# Antibody side chains against the B5 domain of a phenylalanine–tRNA ligase

The surface covered by the antibody Fv was largely helical, with a hydrophobic patch of leucine, valine and isoleucine flanked by acidic and basic side chains. It belonged to the B5 domain of the phenylalanine–tRNA ligase beta subunit from Rhodopirellula baltica. All structures and binding effects described here were computed, and none were measured.

Target sequence: PARETVLLRPKRVAALLGLEIETAELDKILRSLGCEVSAFADGLQCVPPSWRHDLTREVDLIEEVARIHGYDQIPE

Starting Fv: VH: QVQLQESGPGLVKPSQTLSLTCSFSGFSLTSIFDIIGWIRQPSGKGLEWLAHININDKKIYNPSLKSRLTISKDTSKNQVSLKITSVTAADTAVYFCARLTLGYSDGNSWGQGTLVTVSS VL: DIQMTQSTSSLSASVGDRVTITCRASQSIGIIVNWYQQKPGKAVKLLIYWEDKLPSGVPSRFSGSGSGTDYTLTISSLQQEDFATYFCQQIRSMLLTFGQGTKLEIK

Co-folded model of the target and the binder:
Amino acid sequence: PARETVLLRPKRVAALLGLEIETAELDKILRSLGCEVSAFADGLQCVPPSWRHDLTREVDLIEEVARIHGYDQIPE
Amino acid sequence: QVQLQESGPGLVKPSQTLSLTCSFSGFSLTSIFDIIGWIRQPSGKGLEWLAHININDKKIYNPSLKSRLTISKDTSKNQVSLKITSVTAADTAVYFCARLTLGYSDGNSWGQGTLVTVSS
Amino acid sequence: DIQMTQSTSSLSASVGDRVTITCRASQSIGIIVNWYQQKPGKAVKLLIYWEDKLPSGVPSRFSGSGSGTDYTLTISSLQQEDFATYFCQQIRSMLLTFGQGTKLEIK
Repeated sequence: PARETVLLRPKRVAALLGLEIETAELDKILRSLGCEVSAFADGLQCVPPSWRHDLTREVDLIEEVARIHGYDQIPE
Repeated sequence: QVQLQESGPGLVKPSQTLSLTCSFSGFSLTSIFDIIGWIRQPSGKGLEWLAHININDKKIYNPSLKSRLTISKDTSKNQVSLKITSVTAADTAVYFCARLTLGYSDGNSWGQGTLVTVSS
Repeated sequence: DIQMTQSTSSLSASVGDRVTITCRASQSIGIIVNWYQQKPGKAVKLLIYWEDKLPSGVPSRFSGSGSGTDYTLTISSLQQEDFATYFCQQIRSMLLTFGQGTKLEIK
């Protein structure tokens, strides 16, 4: 079956995490999760791997970015 | 069924510390974006966010009030607490506890609020 | 500091009217905008999240729009139960800021 695409926008990452993470780093993180990633308009278009049924929304990707980048680097 | 209930002293004298407790049930925190927060509303005025705490005890405070605020969580009791030090008449308000889901539609739920009056 | 401004504090309208409530952010970079409804004696309710998304259970007559600094909540055909105060709210760097509210009164 077709896999859904999910958009990840750096400005939403900044709003929810308080971190400005470079697009190149976001691309690296998403690919490390097994995502197919392409550039799109104001962000990255992500196809999550078929075994990650929990990655269906932008906020799901932002949570994975937080986990991999490091929770302890999120400002207080 | 999701419930949040605020508990507070009703009346507090100036310069004292205001302590509030939120008891909640009917849900679990499952995401770092699934937070419990405190919001207040002075009579006839707007809403002011005070602080929130997430599943990992990440605490975020309103910067204008941060020096007077302490938020904490007791998972074993399903409670979130807020302390506000050195209160004045400006702290008189209805205080709300809310589950706020920063990137989702479901899980947003507010308590009914508890009035706290600061008066000599 | 980031501010959310609701320039109209009070608004009167009739059942069936199209109503637009506006909200202006002092800065646009890195924000997410939500809308809430507050009725006397009722818990505050999320109406719109992430500028234009409608939660399950919220009537389709409510919609949100906007980008940059200017955001709107629209009620396409006002109903009696829509008497309430409406707040916009932004998220930036995990900080939450509410607008001052717009009270909607039904004639």

Binder residues are marked HC (heavy chain) or LC (light chain), and unmarked residues are the target's. Numbering runs sequentially along each chain.

Initially, HC Phe33 lay against Leu16, Leu17, Val59, Ile62 and Glu63. LC Trp50 covered Arg12, Leu16 and Glu58, while the LC CDR3 backbone hydrogen-bonded to Ala15. Each trial altered the parent sequence, meaning the best design up to that point.

## Trial 1: HC Phe33Leu, LC Arg92Lys

In prediction, this variant seemed to bind about as strongly as the parent sequence, which was retained. The smaller leucine kept only Leu16 and Glu63 among the ring's partners, and lysine, like arginine, merely grazed Ala15. New contacts, from HC Tyr104 to Glu63 and LC Trp50 to Val59, may have compensated.

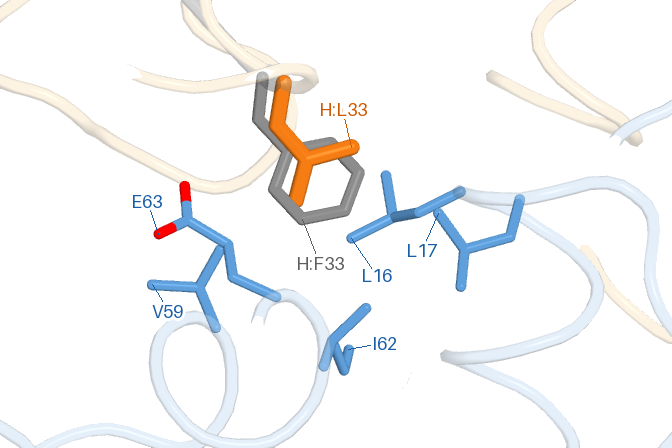
HC Phe33Leu beside Leu16, Val59 and Glu63, with the old side chain gray, the new one orange and target residues blue. Here and below, any dashes link polar atoms that lie close in one sampled model; the discussion ignores those that don't recur across predictions.

## Trial 2: HC Phe33Leu, HC Leu102Arg, HC Gly103Glu, LC Arg92Lys

Predicted binding after these replacements was far worse, and no reliable pose emerged. The pair shared with trial 1 had been tolerated, which implicated the HC CDR3 changes. These put charges where the loop had skimmed Leu16 and Val59, probably an unfavorably nonpolar setting.

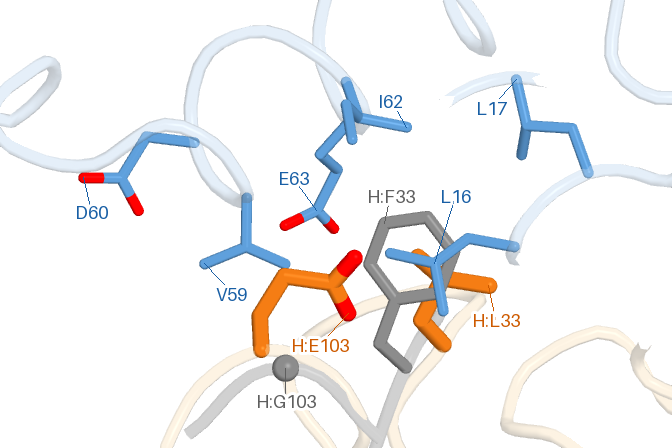
HC Phe33Leu and HC Gly103Glu, overlaid on the parent pose near Leu16, Val59 and Asp60.

## Trial 3: HC Thr30Asp, HC Ser31Lys, HC Tyr104Met, LC Glu51Tyr

For this variant, computed binding was far weaker than for the parent sequence. The Fv could not be placed with confidence. Removing the LC Glu51 salt bridge to Arg12 and bringing HC Asp30 near Glu63 were plausible costs, though neither was isolated.

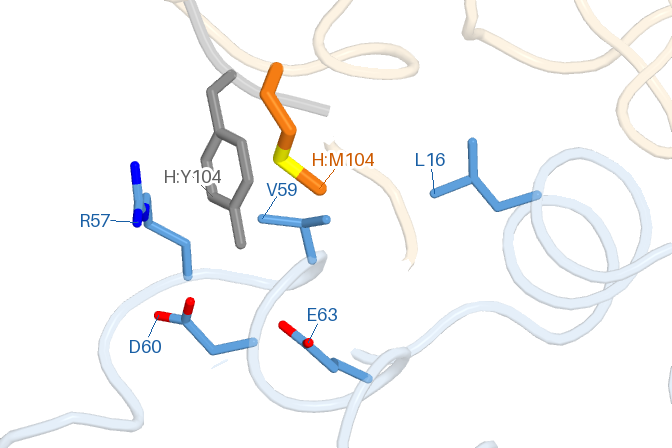
HC Tyr104Met, overlaid on the parent pose near Arg57 and Val59.

## Trial 4: HC Tyr104His, LC Ile32Leu

The variant showed much poorer predicted binding. The tyrosine had rested on Arg57 and Val59, and the isoleucine on Arg12, Ala15 and Leu16. A smaller ring and different branching might have loosened both patches, but no dependable structure showed this.

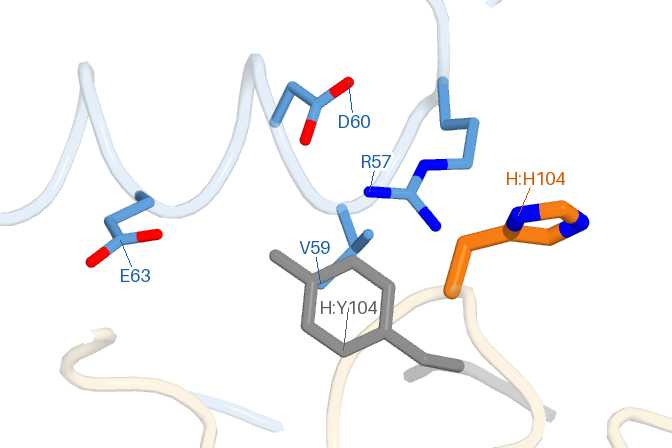
HC Tyr104His, overlaid on the parent pose near Arg57, Val59 and Asp60.

## Trial 5: LC Trp50His, LC Ile91Val

Carrying these replacements, the modelled complex appeared far less stable, and its geometry was uncertain. Histidine probably could not span Arg12, Leu16 and Glu58 as the indole had. Valine also shortened a side chain at the fringe of Ala15 and Leu16.

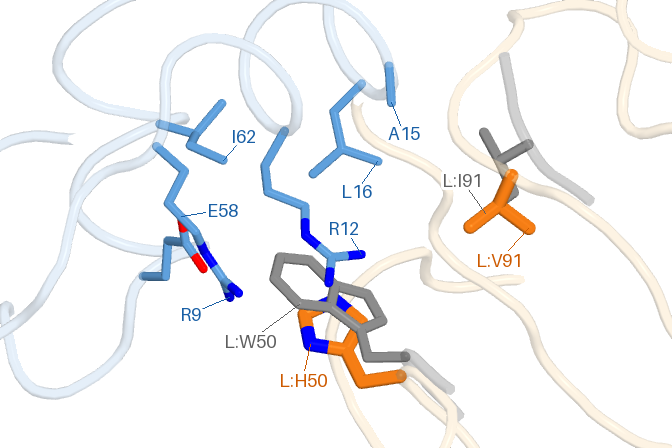
LC Trp50His and LC Ile91Val, overlaid on the parent pose near Arg12, Leu16 and Glu58.

## Trial 6: HC Phe33Leu, LC Arg92Trp

This variant seemed, by computation, to bind far less strongly, with no trustworthy pose. It differed from trial 1 only in having tryptophan for lysine at LC position 92. Alongside HC Leu33, this site near Ala15 apparently accepted a flexible cation but not a bulky ring.

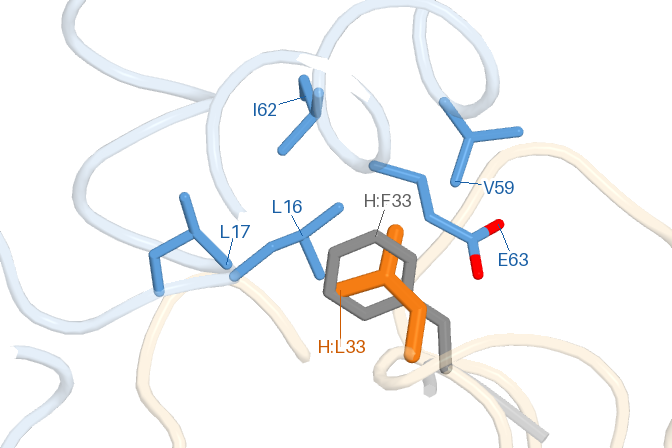
HC Phe33Leu, overlaid on the parent pose near Leu16, Leu17 and Ile62.

## Trial 7: HC Ser31Arg, LC Met94Phe

Predicted binding after these replacements was better, and the variant became the parent sequence. Arginine traded serine's hydrogen bond to Glu63 for packing against it, perhaps with enough attraction to offset nearby Arg57. Phenylalanine kept Leu17 and Ile74, lost Pro75, and moved the backbone hydrogen bond from Ala15 to Leu16. Either replacement could have supplied the gain.

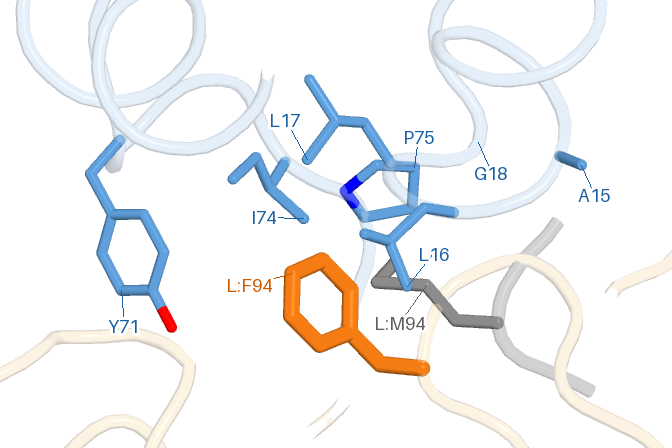
LC Met94Phe beside Leu16, Leu17, Ile74 and Pro75.

## Trial 8: HC Ile32Tyr, HC Phe33Lys, LC Glu51Asp, LC Arg92Leu

Here the computed binding was far weaker, and no convincing arrangement was found. Burying lysine in the hydrophobic patch occupied by HC Phe33 was a likely penalty. The other replacements, at positions touching Tyr71, Arg12 and Ala15, may also have contributed.

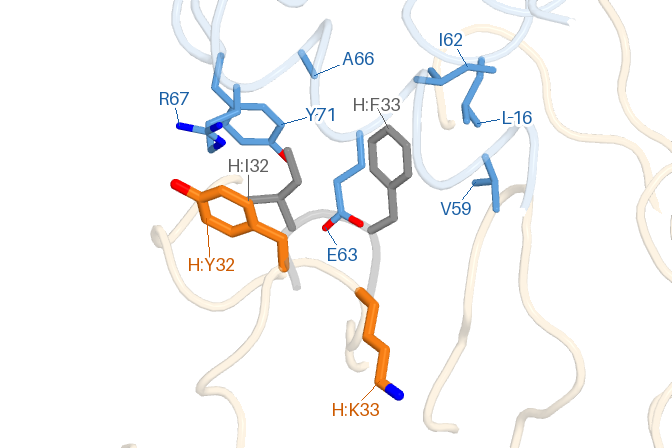
HC Phe33Lys and HC Ile32Tyr, overlaid on the parent pose near Leu16, Glu63 and Tyr71.

## Trial 9: HC Thr101Asn, HC Tyr104Glu, LC Gly30Asp, LC Glu51Asp

The variant showed better predicted binding, and all four replacements were carried forward. HC Glu104 still touched Val59 and now made backbone-mediated hydrogen bonds with Arg57 and Glu58. LC Asp30 lay against Lys11 and Ala15, LC Asp51 preserved the Arg12 salt bridge, and HC position 101 remained without steady contact.

Salt bridges also appeared from HC Arg31 to Glu63 and from LC Arg92 to Glu20. Together, these gains presumably outweighed placing new carboxylates near Glu58 and Glu20 and losing the backbone bond of LC Phe94.

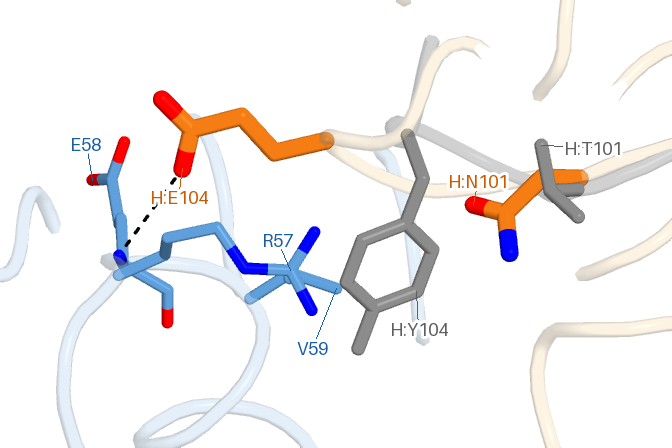
HC Tyr104Glu and HC Thr101Asn with Arg57, Glu58 and Val59, the old binder overlaid on the new pose.

## Trial 10: HC Ile60Leu, LC Phe94Gln

With this pair, the modelled complex appeared more stable, making it the new parent sequence. Glutamine gave up the ring's contacts with Leu17 and Ile74, but settled against Leu16, restored the backbone bond there and hydrogen-bonded to Tyr71. HC Ile32 lost its backbone bond to Glu63. Neither residue at HC position 60 held a steady contact, so glutamine was the likelier, though unproven, contributor.

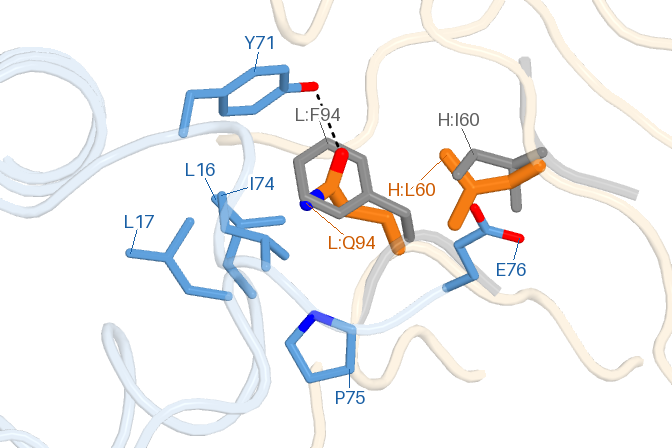
LC Phe94Gln and HC Ile60Leu with Leu16, Tyr71 and Ile74.

## Trial 11: HC Phe33Tyr, LC Trp50Ser

This variant was predicted to bind far less strongly, and its placement was unreliable. Tyrosine would have brought a hydroxyl into the hydrophobic patch. Serine removed an indole that by then covered Arg12, Leu16 and Ile62 and hydrogen-bonded to Glu58. The two effects could not be separated.

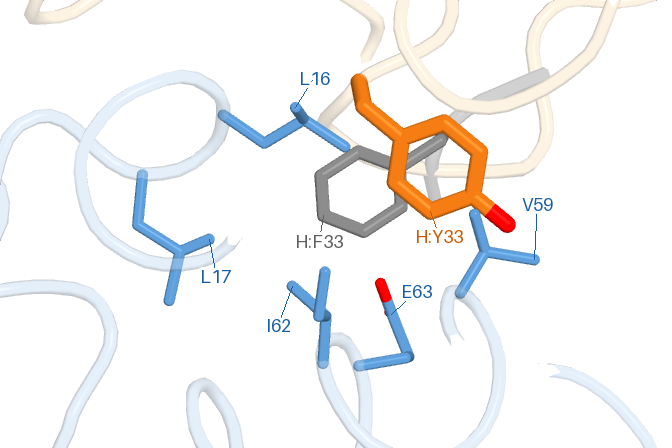
HC Phe33Tyr beside Leu16, Leu17, Val59 and Ile62.

## Trial 12: HC Arg31Ser, LC Gln94Asn

Computed binding after these replacements was far worse. Serine offered Glu63 a hydrogen bond in place of arginine's salt bridges to Asp60 and Glu63. Asparagine, one methylene shorter than glutamine, lost the bonds to Tyr71 and Leu16. Both charge and reach may therefore have mattered.

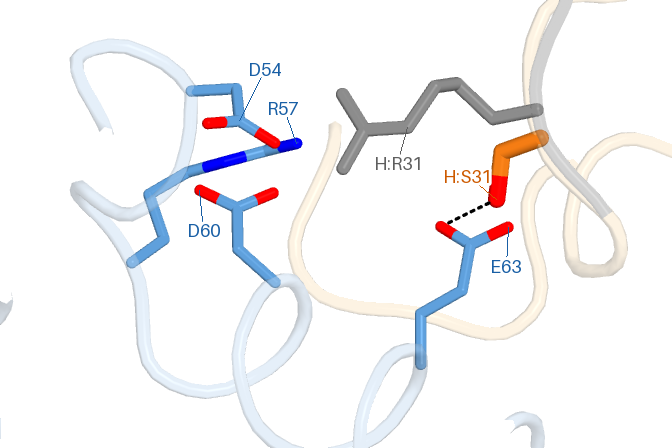
HC Arg31Ser beside Arg57, Asp60 and Glu63.

## Trial 13: HC Glu104Tyr, LC Arg92Met

For this pair, expected binding was far weaker than for the parent sequence. Tyrosine lay on Arg57 and Val59 and bonded to Asp60, but forfeited glutamate's hydrogen bonds to the Glu58 and Val59 backbone. Exposed amides at the start of a helix generally suit a carboxylate. Uncharged methionine also gave up the Glu20 salt bridge, so either loss could have been responsible.

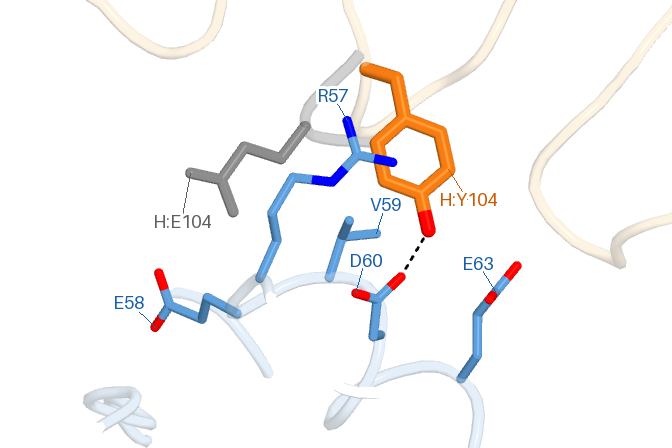
HC Glu104Tyr beside Arg57, Glu58, Val59 and Asp60.

## Trial 14: HC Lys58Ala, LC Gln94Ile

The variant showed poorer predicted binding. Both replacements withdrew contacts from Tyr71: alanine lacked lysine's reach, and isoleucine kept the backbone bond to Leu16 but had no polar side chain for the phenol. LC Trp50 also lost its packing against Arg12 and Leu16, possibly adding to the cost.

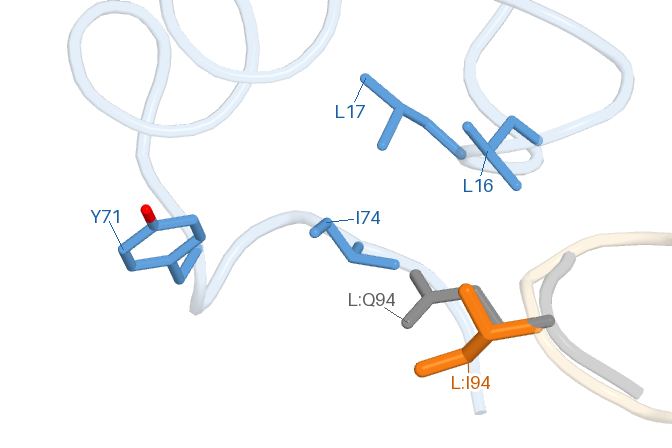
LC Gln94Ile beside Leu16, Leu17 and Tyr71.

## Trial 15: HC Arg31Trp, HC Gly103Ala

Carrying these replacements, the computed complex appeared far less stable. Tryptophan met Val59 and Glu63 but could not form arginine's salt bridges. Alanine pressed against Val59, while neighboring HC Glu104 lost its bond to that residue's backbone. Added nonpolar contact was apparently a poor exchange for these polar interactions.

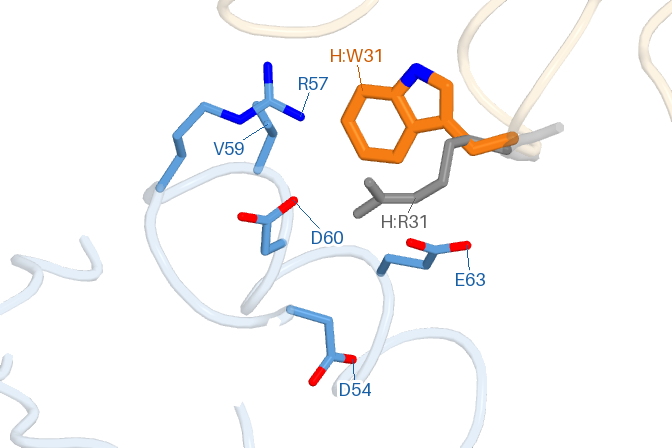
HC Arg31Trp beside Val59, Asp60 and Glu63.

## Trial 16: LC Ser93Asn, LC Leu95Val

In prediction, this variant seemed to bind less strongly than the parent sequence. Asparagine kept the backbone bond to Ala15 and added contact with Gly18, while LC position 95 had no lasting contact before or after. The contacts did not explain the decline.

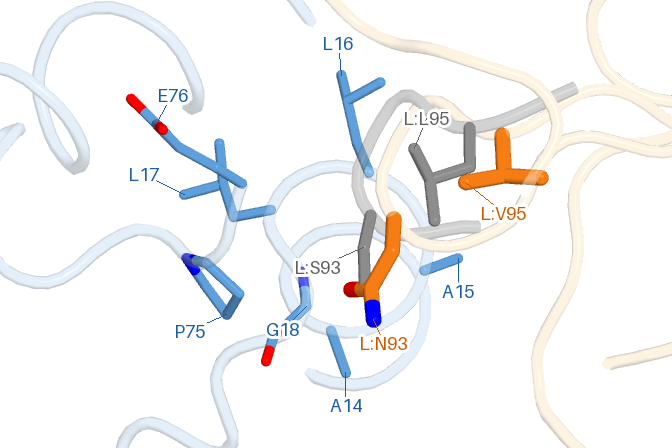
LC Ser93Asn and LC Leu95Val with Ala15, Gly18 and Pro75.

## The resulting design and the target's preferences

The best design came from trial 10. It carried HC Ser31Arg, HC Ile60Leu, HC Thr101Asn, HC Tyr104Glu, LC Gly30Asp, LC Glu51Asp and LC Met94Gln. Its predicted binding was far better than that of the starting Fv, and its interface was modelled with moderate confidence.

Final Fv: VH: QVQLQESGPGLVKPSQTLSLTCSFSGFSLTRIFDIIGWIRQPSGKGLEWLAHININDKKLYNPSLKSRLTISKDTSKNQVSLKITSVTAADTAVYFCARLNLGESDGNSWGQGTLVTVSS VL: DIQMTQSTSSLSASVGDRVTITCRASQSIDIIVNWYQQKPGKAVKLLIYWDDKLPSGVPSRFSGSGSGTDYTLTISSLQQEDFATYFCQQIRSQLLTFGQGTKLEIK

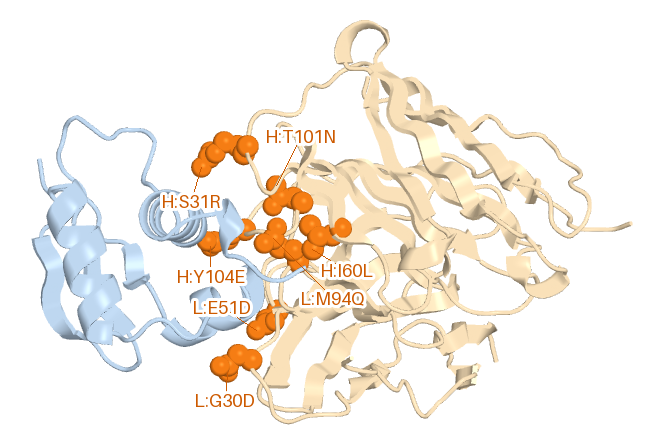
The whole final complex, with the target pale blue, the binder pale orange and side chains that differ from the start as orange spheres.

The predictions favored aromatic cover of the patch around Leu16 and Ile62 by HC Phe33 and LC Trp50, although HC Leu33 was tolerated in one pairing. Around that core they favored complementary charges: HC Arg31 for Asp60 and Glu63, an acid at LC position 51 for Arg12, and LC Arg92 for Glu20. They also favored polar side chains of sufficient reach, with HC Glu104 at the Glu58 and Val59 backbone and LC Gln94 at Tyr71.

They disfavored variants with charges at HC positions 33, 102 or 103, smaller side chains at LC position 50, or nonpolar residues in place of the polar partners at the rim. Because replacements were always made in groups, most of these preferences remained inferences about individual positions.